Designing a minibinder against a bacterial DUF2442 domain-containing protein

Target sequence: MSPKVIQVEPLESYQLRLTFSNGEIRRFDVTPYLNKGIFTELQNIEYFQQVKLSFGSIQWPHEQDFSADTLYLTSQPEEKTVEPIFSHSAR

Starting binder: LPYWLYLLDNGVPKLIEVIILKKLKSREEVMRKIKEIAKEKYGAVYQMSYRDENGDIDAYFLTKSGVLIEVIAKLDKNGIAKLKIYRWVPKNQ

This is the structural model for those sequences.
Amino acid sequence: MSPKVIQVEPLESYQLRLTFSNGEIRRFDVTPYLNKGIFTELQNIEYFQQVKLSFGSIQWPHEQDFSADTLYLTSQPEEKTVEPIFSHSAR
Amino acid sequence: LPYWLYLLDNGVPKLIEVIILKKLKSREEVMRKIKEIAKEKYGAVYQMSYRDENGDIDAYFLTKSGVLIEVIAKLDKNGIAKLKIYRWVPKNQ
């Protein structure tokens, strides 16, 4: 079972920085999904930035939703930063 | 990139089942039932979803063997949900 998402930060180029409950920080690329149904709305950067934590994963306002499994298994590890950047918090 | 993303770009959905559910109060309850059915009937684990242009749920699931299952669900005002279940296959199958 994949760890849960506890923090999400939208980045440039349709990337998300994700912090998982096991302490890992990973980058997830949304680009492969941007032509799938209503995920096309994510191409608007202002809408993309509205991503929020939802039930241990993430969701956009119009219910675009990923499982924590998808996010964890298809993301890439990121080097830890010296100073954490905090842009969106858990609800 | 996982193979099921390739299928979304290069494959076709084939309808394999229609299920009618009753006494559903909300889209959250429908989504919970869809996840349960996908796991119990198809061994498929939730991957992603969104609300489509008609307001219907469009949800994707993956089996351990890599079979991509899509469930499109419409909930009406009477608490009846119609689930259309598709298996995605490569073109020309």

All structures and binding outcomes here are computed predictions rather than measurements.

1. The first variant is V12->I/M31->K/S49->G/D52->T. Of these binder residues, only S49, in strand 2, steadily touches the target, pairing backbones with its D65. Under these mutations, predicted affinity moves sharply upward, and this becomes the working design. K31, in helix 2, forms a salt bridge with target E63, while G49 keeps the pairing and adds hydrogen bonding to D65. Either could explain the gain, though neither is isolated; I12 and T52 make no steady contact.

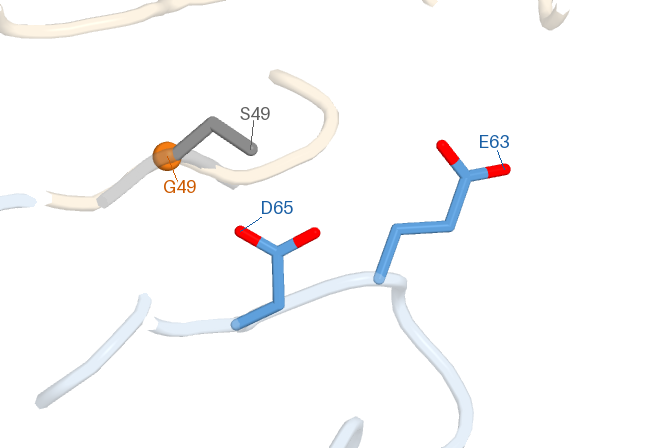
S49->G near target E63 and D65, with the old side chain gray, the new one orange and target residues blue. Throughout, dashed lines are the polar contacts of just the one model drawn; the text goes by what most predictions agree on, which may be fewer bonds.

2. Next is L5->M/Y46->A/Q47->F. Binder L5, in helix 1, rests against target Y33; in strand 2, Y46 hydrogen-bonds to target D65 and S67, and Q47 to S67 and T70. Judged against the working design, the variant confers greatly diminished predicted binding. It cannot be placed reliably on the target, perhaps because two hydrogen-bonding side chains are gone.

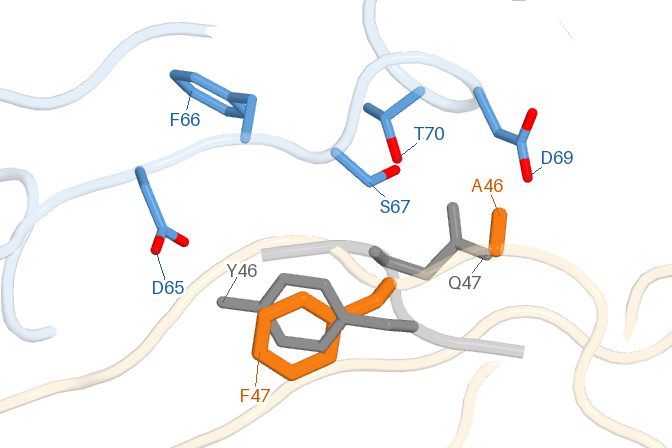
Q47->F and Y46->A near target D65, S67 and T70.

3. Y46->L/G49->A/Y50->F alters two binder contacts with target D65, plus the strand 2 ring lying against target G37, I38, F39 and Q64. The prediction on this target: severe impairment. No dependable binding arrangement emerges. The changes at 49 and 50 are chemically small, but their effects cannot be separated from losing Y46.

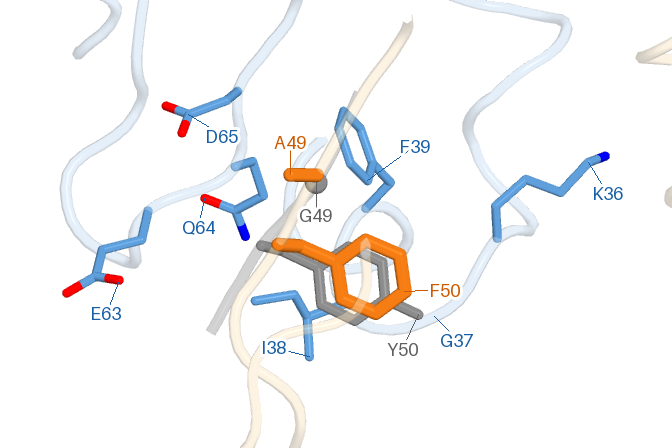
Y50->F and G49->A near target I38, F39, Q64 and D65.

4. L5->F/Y46->L/Y50->V enlarges the binder's contact with target Y33 and replaces the tyrosines facing target D65 and I38. The modelled variant looks like a much worse binder than the working design. Its placement is uncertain; plausibly, leucine and valine cannot cover the surface that two aromatic rings do.

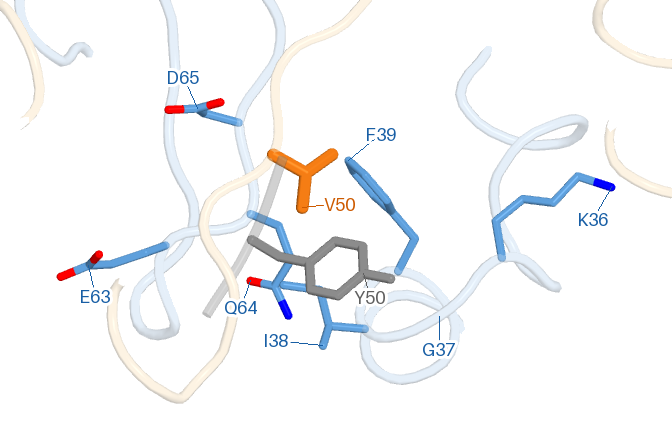
Y50->V near target G37, I38, F39 and Q64.

5. L5->A/K31->A/Y46->L shortens binder side chains that meet target Y33, E63 and D65, respectively. In computed binding, the advantage goes to the working design by a wide margin. The complex is poorly defined, which may reflect giving up packing, a salt bridge and a hydrogen bond together.

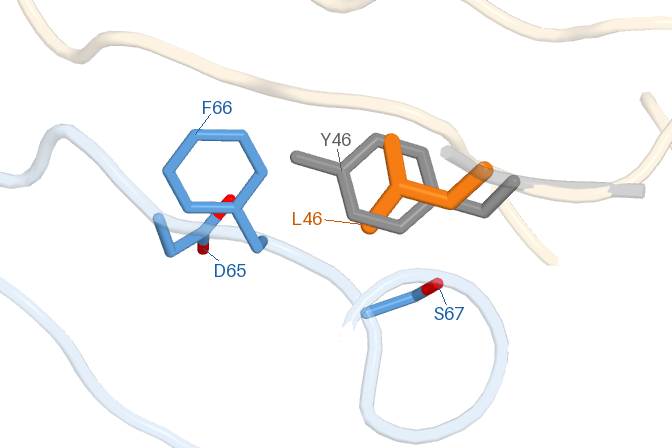
Y46->L near target D65, F66 and S67.

6. L8->Q/Y46->H/G49->Q changes a helix 1 leucine lying against target K36 and two binder partners of target D65. In summary, a major predicted setback, with no trustworthy pose. Variants 2 through 6 all replace Y46, suggesting that this tyrosine matters, although it never changes alone.

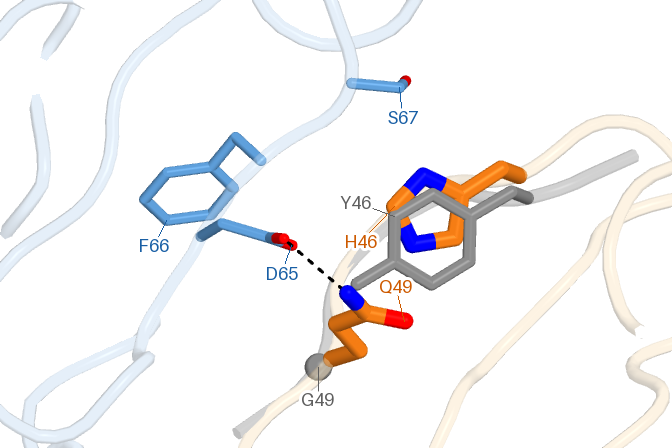
G49->Q and Y46->H near target D65, F66 and S67.

7. In W4->Y/G49->S/E53->L, the outgoing binder residues pack against target Y33, pair with D65 and graze I38, respectively. Under these mutations, expected affinity moves downward. Y4 hydrogen-bonds to target Y33 and L53 settles against I38, but S49 loses glycine's extra bonding to D65. Packing of binder Y46 on target D65, and binder M48 on target K36, also disappears. Both arrived alongside G49, so glycine may let the strand sit more snugly.

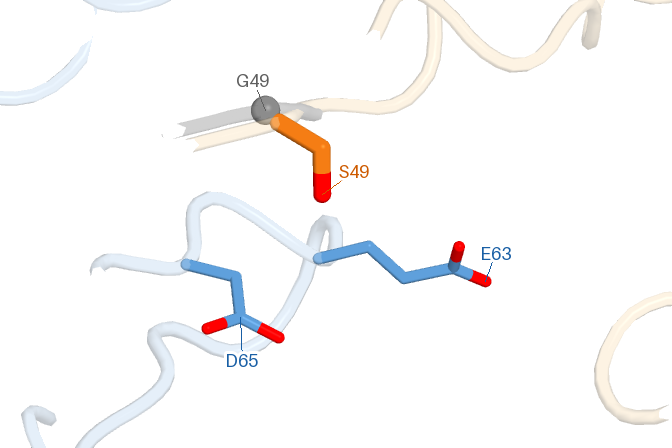
G49->S near target E63 and D65.

8. Consider L1->P/E28->Q/E53->L. Binder L1 touches target P32, E28 in helix 2 has no steady partner, and loop residue E53 skims target I38. Judged against the working design, the variant confers improved predicted binding, and all three mutations are kept. P1 still meets target P32, Q28 brushes F55, and L53 packs against I38. That hydrophobic contact is a plausible contributor, though in variant 7 it did not suffice for a net gain.

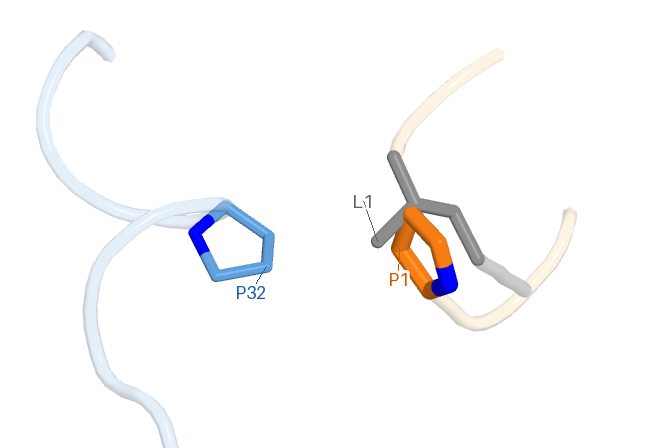
L1->P beside target P32.

9. K31->R/M48->E/G49->H/Y50->N changes a binder salt bridge to target E63 and the middle of strand 2. There, M48 nestles among target Y33, F39 and F66, G49 pairs with D65, and Y50 covers the I38 patch. The forecast on the target: heavy impairment. No reliable complex is found, and a charge at 48 probably suits those aromatic rings poorly.

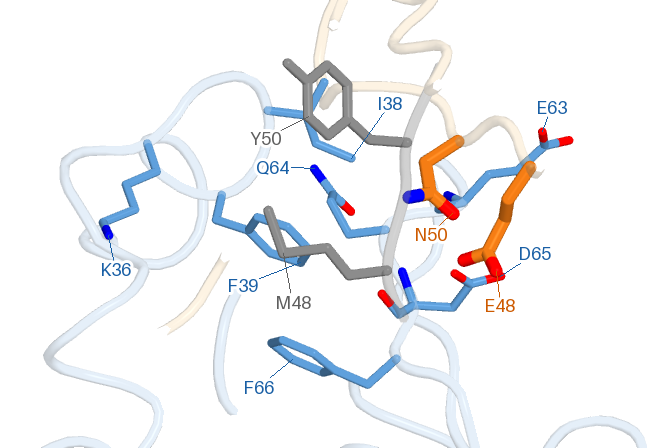
Y50->N and M48->E near target I38, F39 and F66.

10. L8->I/M48->L/R51->L replaces binder residues that meet target K36, the aromatic cluster and, through a salt bridge, E63. In prediction, this looks like a far weaker binder than the working design. All three positions keep packing, and binder R27 and Q47 even gain contacts, but L51 cannot pair with the charge of target E63. That loss is a likely cause, although branched leucine may also fit less well at 48.

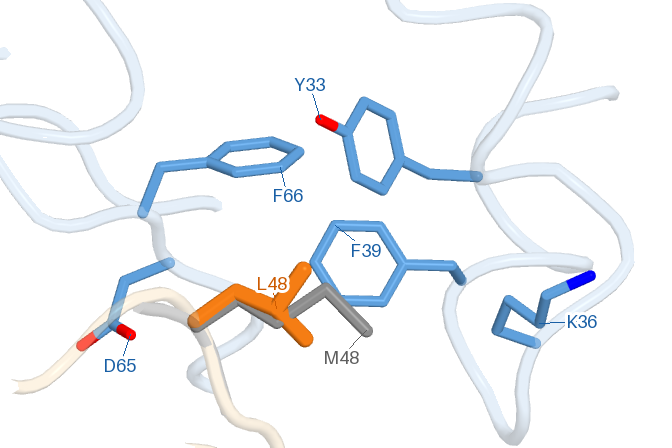
M48->L near target Y33, F39 and F66.

11. Q28->V/Y50->Q/R51->L alters the binder's light touch on target F55, its ring over target G37, I38, F39 and Q64, and a bridge to E63. Predicted binding strongly favors the working design. Q50 hydrogen-bonds to the backbone of target I38 but no longer covers G37 or F39. V28 leaves target F55, L51 lacks the salt bridge, and binder Y46 stops packing against target S67. The new hydrogen bond apparently cannot repay these losses.

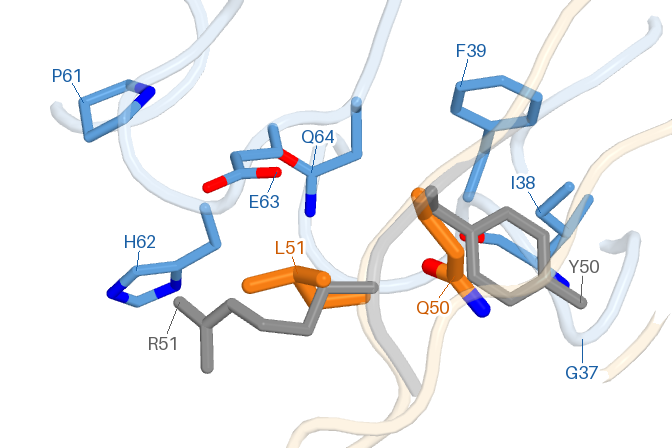
Y50->Q and R51->L near target I38, F39, E63 and Q64.

12. Q47->N/M48->T/G49->Y rewrites the binder stretch that meets target S67 and T70, the aromatic cluster, and D65. Overall, a large computed setback. The binder finds no convincing position. Shorter side chains at 47 and 48 may miss their partners, while tyrosine at 49 could crowd the paired strands.

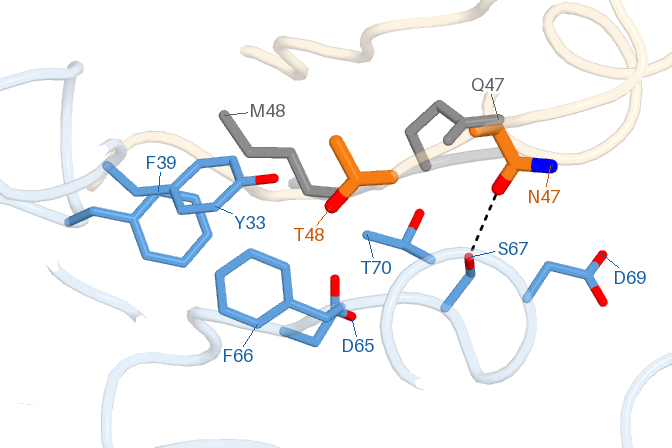
M48->T and Q47->N near target F39, F66, S67 and T70.

13. R27->K/K31->E/Y50->H changes both helix 2 salt bridges to target E63 and the binder ring on target I38 and F39. With these mutations, modelled affinity falls steeply. The geometry is uncertain, but E31 would be expected to repel target E63, and histidine offers less hydrophobic surface than tyrosine.

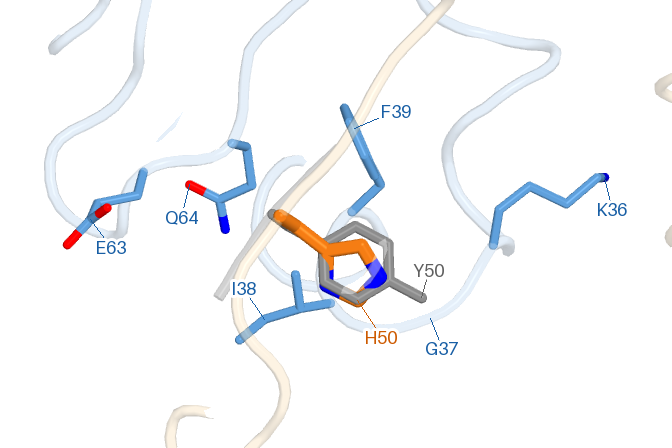
Y50->H near target G37, I38, F39 and Q64.

14. In W4->Y/K23->N/A38->I, binder W4 leans on target Y33, while loop residue K23 and helix 2 residue A38 have no steady target contact. Relative to the working design, the variant confers better predicted binding and takes its place. Y4 only grazes target Y33, and the binder's N23 and I38 gain no steady partners, so the contacts do not explain the improvement. With W4->Y and E53->L each now seen in an improved variant, suspicion for variant 7 falls more on G49->S.

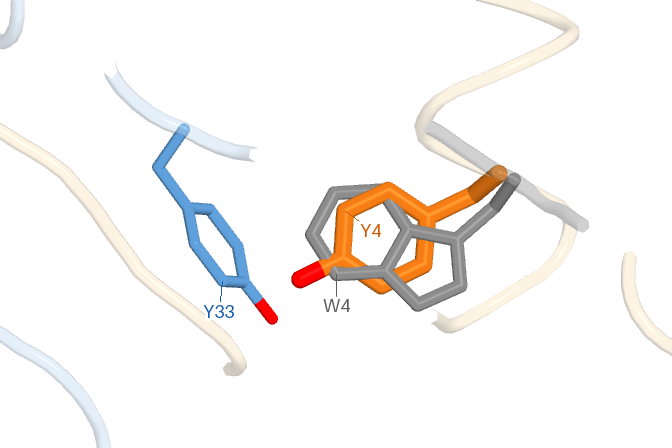
W4->Y beside target Y33.

15. Q28->I/K31->R/Q47->F/M48->R changes binder contacts with target F55, E63, T70 and the aromatic cluster, respectively. The expected effect on binding: marked impairment. The pose is unreliable, but phenylalanine cannot supply glutamine's side-chain hydrogen bond, and arginine at 48 probably suits a hydrophobic site no better than glutamate does.

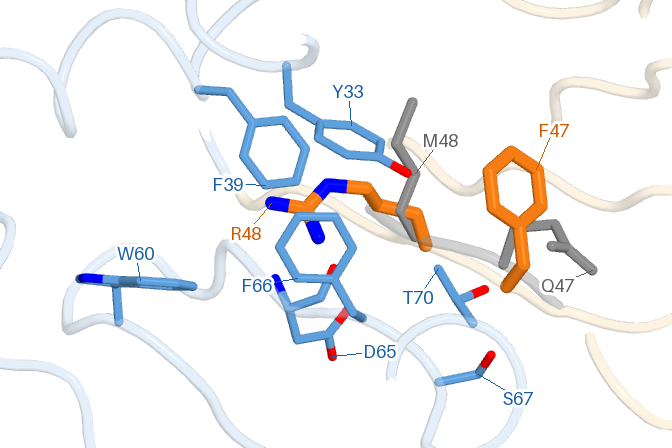
M48->R and Q47->F, laid onto the earlier design's pose, near target Y33, F39, F66 and T70.

16. Take Y4->I/Y46->L/R51->L. Binder Y4 brushes target Y33, Y46 bonds to D65 and S67, and R51 bridges to E63 while pairing backbones with H62. The computed variant looks like a much poorer binder than the working design. It has no well-defined placement, plausibly because polar side chains are lost at both ends of the pairing strand.

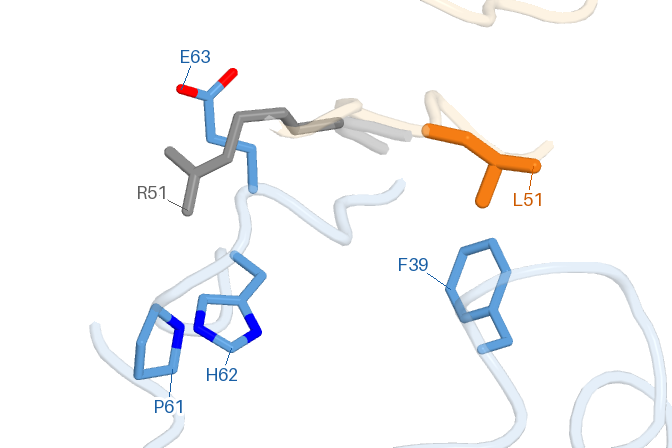
R51->L, laid onto the earlier design's pose, near target H62 and E63.

17. Y4->P/K31->F/Q47->E/V89->E replaces binder residues touching target Y33, E63 and T70, plus a strand 5 valine with no steady target contact. In predicted binding, the working design holds a large advantage. No credible arrangement appears. Proline may disturb helix 1, and losing lysine while adding glutamates may be unfavorable against an acidic target strand.

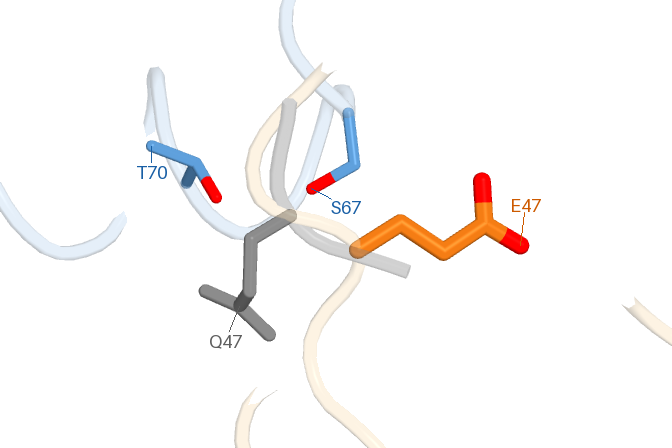
Q47->E near target S67 and T70.

18. Y4->I/Q47->A/L53->V trims binder residues that graze target Y33, bond to S67 and T70, and pack against I38, respectively. In sum, a large predicted setback. A47 keeps backbone bonding but loses the side-chain bond to target T70, and I4 and V53 make no steady contact. Binder Y60 now reaches target I38, yet P1 leaves target P32 and Y50 leaves G37 and F39. Backbone pairing seems insufficient without the surrounding side-chain contacts.

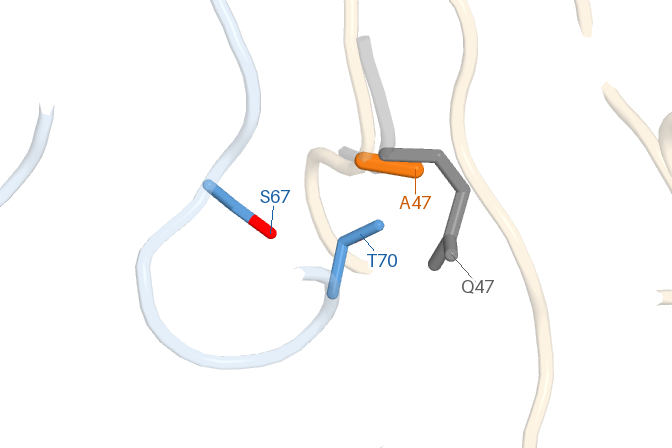
Q47->A near target S67 and T70.

The best design is variant 14, predicted to bind far better than the start. It carries L1->P/W4->Y/V12->I/K23->N/E28->Q/M31->K/A38->I/S49->G/D52->T/E53->L.

Final sequence: PPYYLYLLDNGIPKLIEVIILKNLKSRQEVKRKIKEIIKEKYGAVYQMGYRTLNGDIDAYFLTKSGVLIEVIAKLDKNGIAKLKIYRWVPKNQ

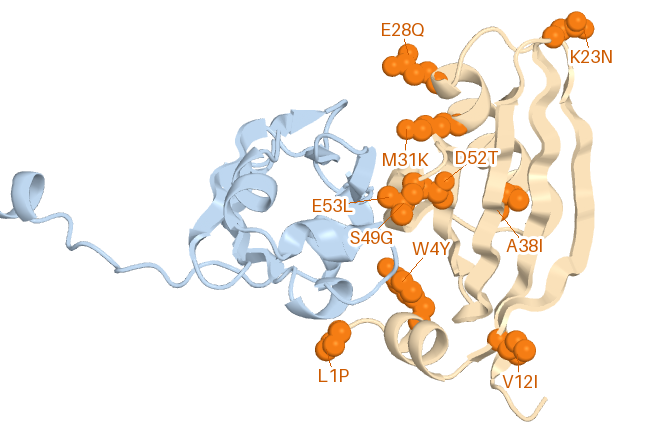
The final complex, with the target pale blue, the binder pale orange and side chains that differ from the start as orange spheres.

The predictions favor a binder whose strand 2 pairs with the target backbone along H62 to S67. On that strand, they favor tyrosine at 46 and glutamine at 47 for hydrogen bonds to target D65 and T70, flexible, hydrophobic methionine at 48 for target Y33, F39 and F66, and glycine at 49. Binder Y50 and L53 supply hydrophobic cover around target I38, while positive side chains at 27, 31 and 51 surround target E63. At the flank, binder P1, L5 and L8 pack along target P32, Y33 and K36, and binder D9 offers K36 an opposite charge.

Because the mutations come in groups, each single-position preference is an inference. Taken together, the predictions argue against replacing either interface tyrosine on strand 2, altering Q47, putting charge at 48, enlarging 49, or removing the positive charges facing target E63.